A two-helix minibinder against a Vibrio outer membrane beta-barrel protein

The surface covered by the binder was a stretch of beta strands, rich in aliphatic and aromatic side chains, with a helical segment at one end. It belongs to an outer membrane protein beta-barrel domain-containing protein from Vibrio, and the sequence used may be just one domain. All structures described here, and all gains, losses and ties, are computational estimates rather than measurements.

Target sequence: MKYIVQLILLMGLSFSAVANQQIGVGVGFHFGEKEIDQQWEDDMRLHGSIMYNQPGKLYTKAASDFKNYHTASAGFSIPVQPFEHGNASIGIGAGVLDYKYSDDSWVVSLMFASNLVYHNLGQGATIDFNSDMIALNYFISFIQ

Starting binder, 79 residues: DSEKEKAEDQLSALKETKAYLEKKLEEAEEELEEVEEEEDPDEEEEIALKIVVKILESKIAATDIMIEIVKAKIAALSQ

Predicted structure:
């Protein structure tokens, strides 16, 4: 049917209009209330992460210290005013959490992203938290 | 060979970023040392500086990981 083919072409053209995508790696740190008495003696723990951000659609992130802290999150990614010759975005979402020092298995996730330089590199940060923990993450990305 | 040139530009930008962050980390560590050496250290300032140091360490580590990824990309493109 002609109308079905026309609809598929319109959808294909819409998907071909690709916003800048960021695929990156990060390092961050986390701490919880159950570590408060140890926090300032021997530090907030580091973790590694991978992230994906498609402004106007979604962001996703996974992070782990390969010991006690594992998380995965996703959210809405909202483009904001372009930063220089690139894009900036903010995001809000939620994630699942497996953390020895948190009683909750979920987090709220906030994301900020922007260009780092002109050469298709980006940067950003996430803040993940619940009632008894916070995690901060910084990432550097390729922009496609 | 435009892709290799782009990756080499990325590597240069990452190295410049790393050098800047290392300078900032050194400055933050010196300030933290000064606060910790005071006769009556300000606990709030000390905690804030420890957080700043951790943030800078995280940024440097992320930059190092990306540097190694870009180095591997350049090596692959040079074959």

The binder's second helix made most of the contacts, running from target Trp40 past Phe29, Val27 and Tyr138 to Val25, Ile140 and Phe142. Its first helix reached target His119, Leu121, Ile140 and Phe142. Each variant was built from and compared with the reference, meaning the best design up to that point.

The I51V+I55W variant was scored against the starting design, and its predicted binding was far better. On the second helix, Ile55 had touched only target Phe29, whereas Trp55 kept that contact and also reached Ala125, Leu136, Asn137 and Tyr138. Val51 gave up the contact Ile51 had made with target Trp40 and only grazed Phe29 and Met44. The broad indole, spanning several strands, was the likelier source of the gain, although the replacements were not separated. Both were carried into the new reference.

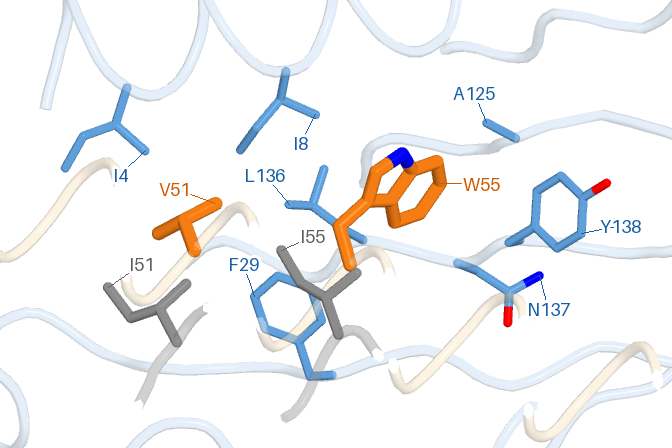
I55W and I51V, with old side chains in gray, new ones in orange and target residues, including Phe29, Leu136 and Tyr138, in blue. Only one of the repeated predictions is pictured each time, with dashes for its possible hydrogen bonds; only those that persist from model to model count as bonds in the text.

E44D+K59F was expected to weaken the complex greatly. Binder Glu44 had made no steady contact, while Lys59 had lain against target Tyr138. The variant could not be placed reliably, so its contacts are unknown. A rigid ring may fit poorly where a flexible lysine did, but aspartate also favors a helix less than glutamate.

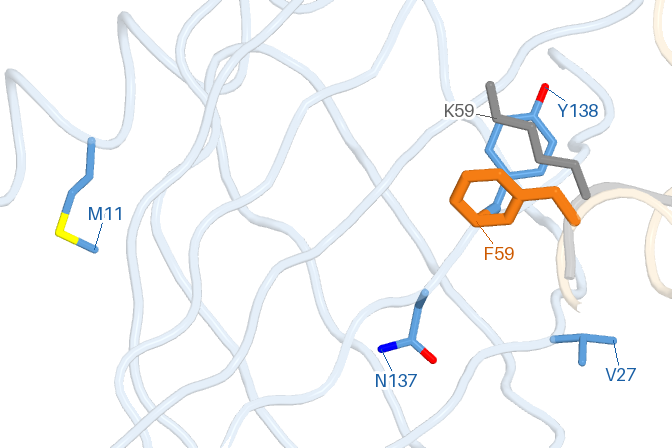
K59F with target Val27, Asn137 and Tyr138.

The Q10F+L14Y variant was predicted to bind far less avidly than the reference. On the first helix, Phe10 still touched target His119 and Leu121, but lacked the hydrogen bond from Gln10 to the His119 backbone and the contact with Phe142. Tyr14, like Leu14, met target Leu121 and Ile140. The second helix also lost contacts with target Val25, Gly26 and Ser141, as though the added bulk had shifted it.

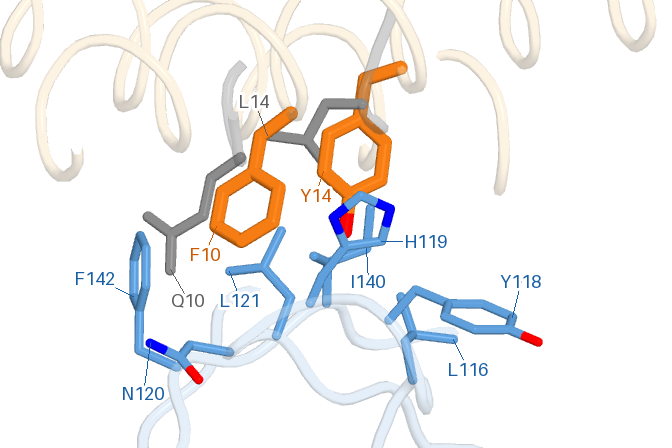
Q10F and L14Y with target His119, Leu121, Ile140 and Phe142.

For L14V+V70F, the prediction was plainly worse binding. The shorter Val14 lost target Ile140 and only brushed Leu116 and Leu121. Near the end of the second helix, Phe70 retained the contact of Val70 with target Phe142 and added Leu121. Other contacts shifted both ways, and the new ring apparently did not make up for the missing leucine.

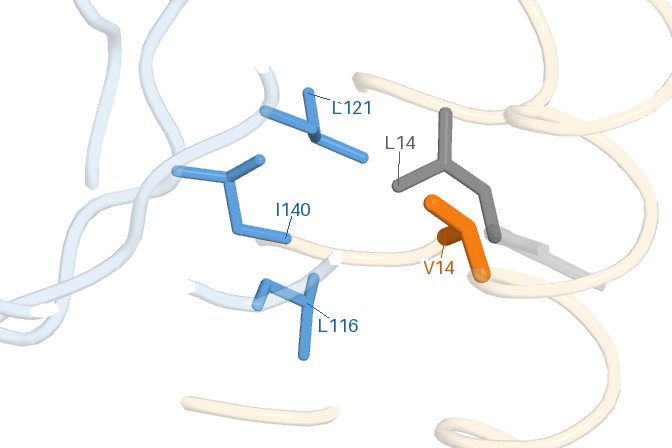
L14V with target Leu116, Leu121 and Ile140.

The modelled binding of L14K+A62I was judged far worse, and no dependable arrangement of the complex emerged. Lysine put a charge where Leu14 had met the hydrophobic Leu121 and Ile140 of the target. Isoleucine added bulk where Ala62, midway along the second helix, had sat against target Gly26, Val27 and Tyr138. Either could have been responsible.

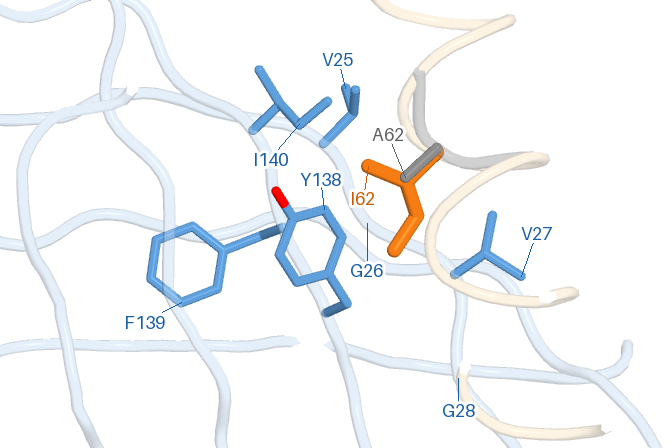
A62I, laid onto the reference pose, with target Gly26, Val27 and Tyr138.

L14K+I65V was expected to give a much weaker complex, again with no trustworthy placement. Valine shortened the side chain with which Ile65 had reached target Val25. That is a conservative replacement, so suspicion fell on the recurring charge at position 14, though it was never tried alone.

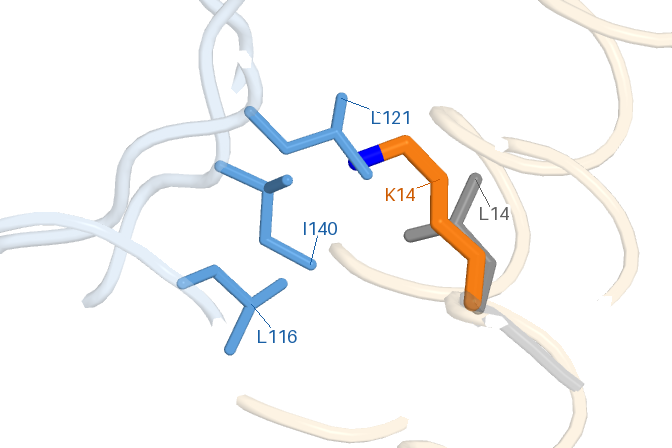
L14K, laid onto the reference pose, with target Leu116, Leu121 and Ile140.

The V51I+A62T variant was predicted to bind about as well as the reference. The restored Ile51 made only glancing contacts with target Phe29, Phe31, Trp40 and Met44, which supported tryptophan as the source of the earlier gain. Thr62 kept target Gly26 and Tyr138, traded packing against Val27 for Phe139 and Ile140, and hydrogen bonded to the backbones of Val27 and Tyr138. Lost contacts from binder Ser58 to Val27 and from Met66 to Ser141 may have offset those bonds. Neither replacement was kept.

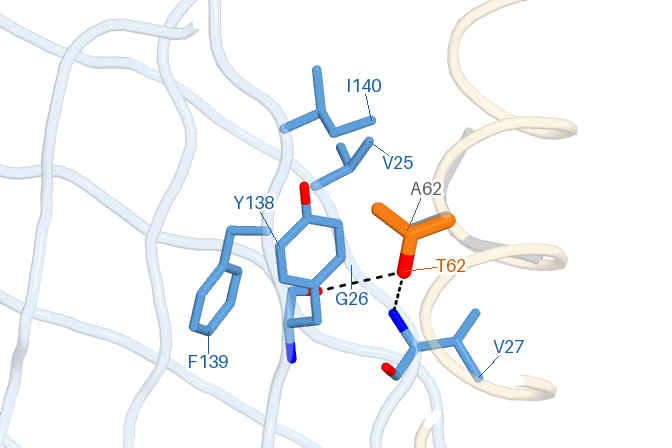
A62T with target Gly26, Val27, Tyr138, Phe139 and Ile140.

For K59I+I65N, the calculation indicated far worse binding, and the binder's position was left uncertain. Isoleucine replaced the long lysine beside target Tyr138 with a short, branched side chain, while asparagine put a polar amide where Ile65 had met Val25. Both are poorer helix formers than the residues they replaced, and their effects could not be told apart.

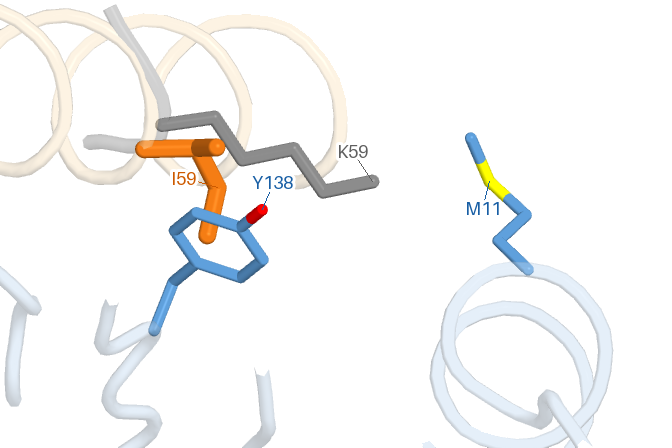
K59I, laid onto the reference pose, with target Met11 and Tyr138.

The computed binding of A13V+A62T was judged equivalent to that of the reference. Ala13, on the first helix, had made no steady contact, but Val13 reached target Val117. Thr62 formed the same backbone hydrogen bonds as before. Meanwhile, packing against target His119, Ser141 and Val25 was lost elsewhere, perhaps cancelling the gains, and the reference stayed.

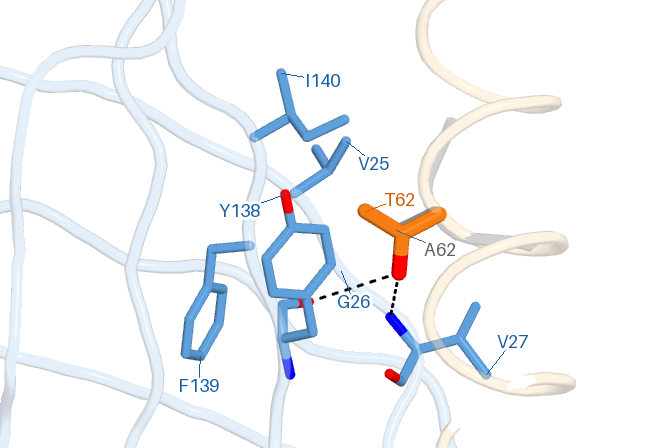
A62T with target Val25, Gly26, Val27, Tyr138 and Ile140.

V51Q+A61S was expected to weaken the complex substantially. Gln51 touched target Phe29 and Met44 more fully than valine had, and Ser61 met Val27 just as alanine had, so the contacts did not explain the result. One possibility is the cost of stripping water from polar groups set against hydrophobic side chains.

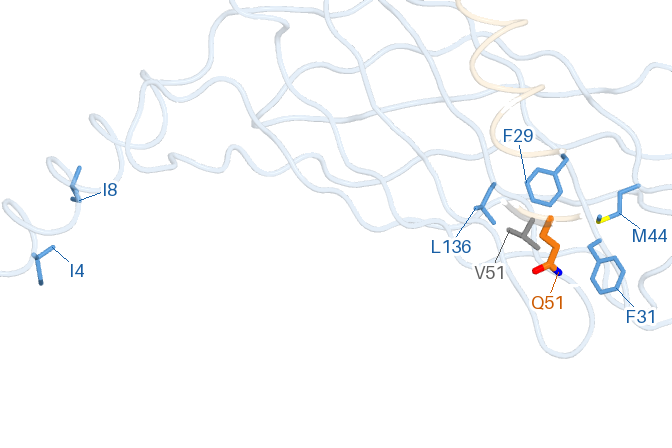
V51Q with target Phe29, Phe31 and Met44.

The D9K+M66L variant was predicted to bind much less avidly than the reference. Lys9, on the first helix, touched target His119 as aspartate had, but with the opposite charge. Leu66 kept target Ile140 and Phe142 while losing Ser141, and binder Ala62 and Ile69 lost Tyr138 and Val25, respectively. Unbranched methionine may settle onto this strand more easily than leucine, though the charge reversal could also have contributed.

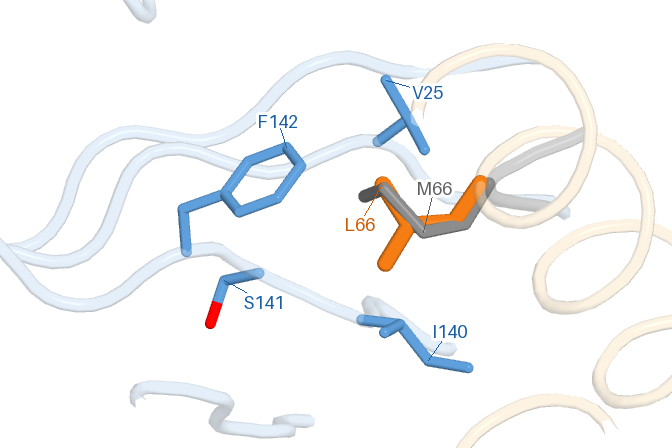
M66L, with the old binder laid onto the new pose, beside target Ile140, Ser141 and Phe142.

For A13V+T63V, the prediction was plainly better binding. Val13 now met both Leu116 and Val117 of the target. Val63, on the second helix, touched target Ile140 as threonine had, with a methyl in place of the hydroxyl, which plausibly suited that hydrophobic neighbor. Binder Gln10 moved its hydrogen bond and packing from His119 to Asn120. Since A13V had brought no net gain alongside A62T, Val63 or the pairing may have mattered. Both replacements entered the new reference.

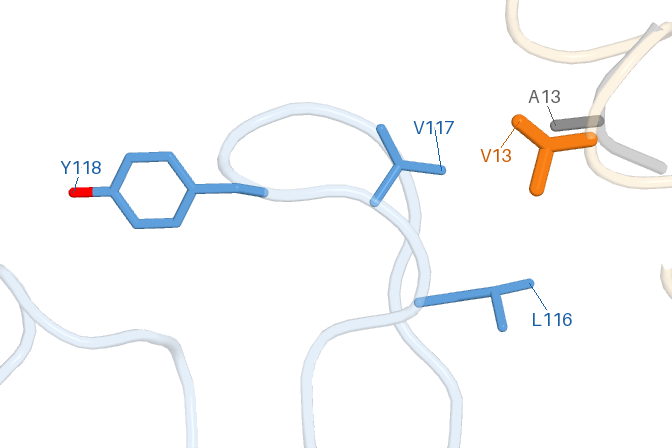
A13V with target Leu116, Val117 and Tyr118.

The modelled binding of S58V+A62T was judged worse than that of this reference. Val58 added target Phe29 to the contacts Ser58 had made with Val27 and Gly28, but Thr62 hydrogen bonded only to the Val27 backbone. Binder Ile65 lost Val25, and Met66 exchanged Ser141 for Val25. Threonine had been tolerated in other pairings, so the valine, or crowding by branched residues a turn apart, seemed the likelier cause.

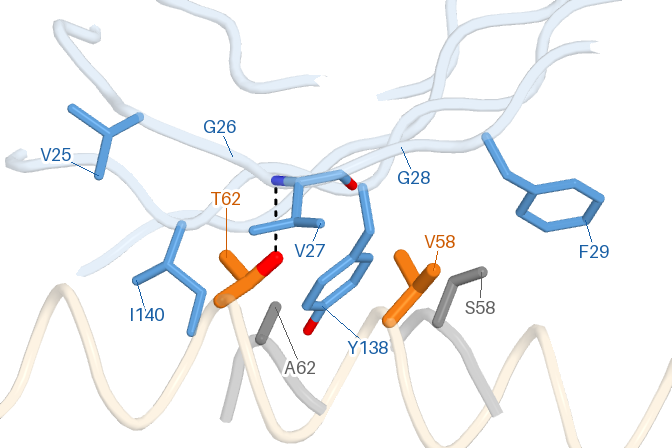
A62T and S58V with target Gly26, Val27, Gly28, Phe29 and Tyr138.

T17L+A62F was expected to weaken the complex severely, and it yielded no credible bound structure. Thr17, on the first helix, had only skimmed target Leu116, whereas Ala62 had lain close against Gly26, Val27 and Tyr138. A phenyl ring probably had too little room there, in keeping with the variant containing Ile62.

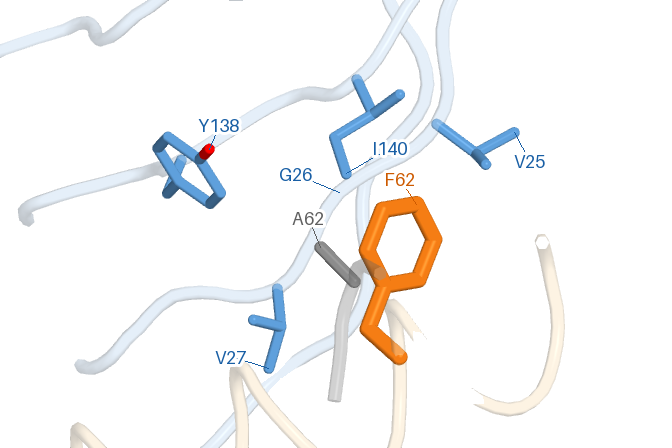
A62F with target Gly26, Val27, Tyr138 and Ile140.

The Q10Y+M66W variant was predicted to bind far less avidly than the reference and could not be positioned with confidence. Tyrosine removed the amide that had hydrogen bonded to target Asn120, and tryptophan put a rigid ring system where methionine had followed Ile140, Ser141 and Phe142. Both original residues had touched Phe142, so the replacements may have overfilled that region.

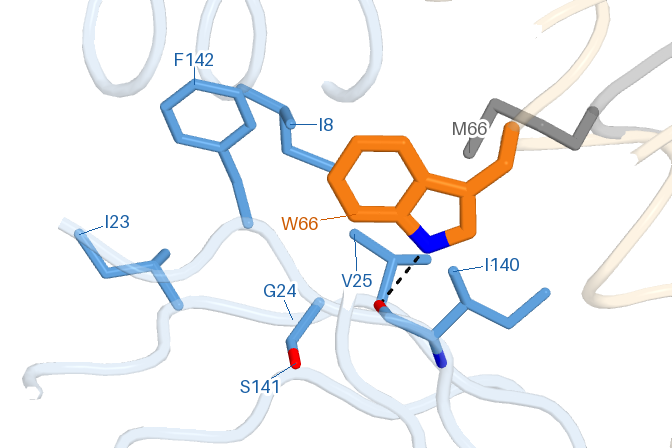
M66W with target Val25, Ile140, Ser141 and Phe142.

For T17L+A62T, the calculation indicated essentially no change in binding. Leu17 made fuller contact with target Leu116, but binder Val13 lost its own contact there. Thr62 bonded to the Val27 and Tyr138 backbones, while Ile65 again lost Val25 and Met66 exchanged Ser141 for Val25. Neither replacement was kept, but the tolerance of Leu17 pointed to phenylalanine as the problem in T17L+A62F.

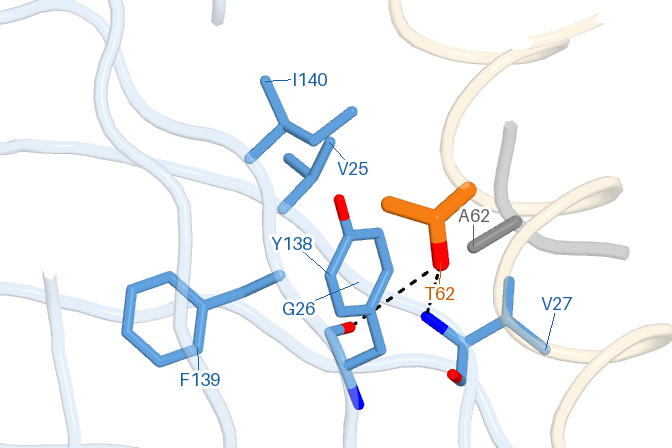
A62T with target Gly26, Val27, Tyr138, Phe139 and Ile140.

The best design overall therefore carried A13V+I51V+I55W+T63V. It was predicted to bind far better than the start, with a confidently modelled interface.

Final binder: DSEKEKAEDQLSVLKETKAYLEKKLEEAEEELEEVEEEEDPDEEEEIALKVVVKWLESKIAAVDIMIEIVKAKIAALSQ

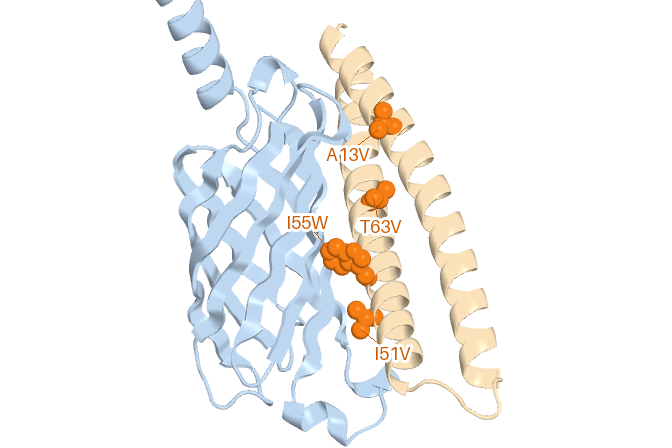
The whole final complex, with the target in pale blue, the binder in pale orange and side chains that differ from the start as orange spheres.

In this model, binder Lys50 formed a salt bridge with target Glu41, and Lys54 hydrogen bonded to the backbone of target Met44. Binder Glu36 lay near the like-charged Glu41, a possible repulsion that went untested.

Allowing for the paired replacements, the predictions favor a binder with a large aromatic residue at position 55, spanning target Phe29, Leu136 and Tyr138, and small residues at 58, 61 and 62, where the helix runs close to Gly26, Val27 and Gly28. Threonine is tolerated at 62 without a net gain. They favor valines at 13 and 63 against target Leu116, Val117 and Ile140, an aliphatic residue at 51, and retention of Gln10 as a hydrogen-bonding partner, Leu14 against Leu121, Lys59 beside Tyr138, Ile65 against Val25 and Met66 along the strand bearing Phe142. They argue against aromatic rings at 10, 62 and 66, a charge or change of size at 14, and new polar groups at 51, 61 and 65.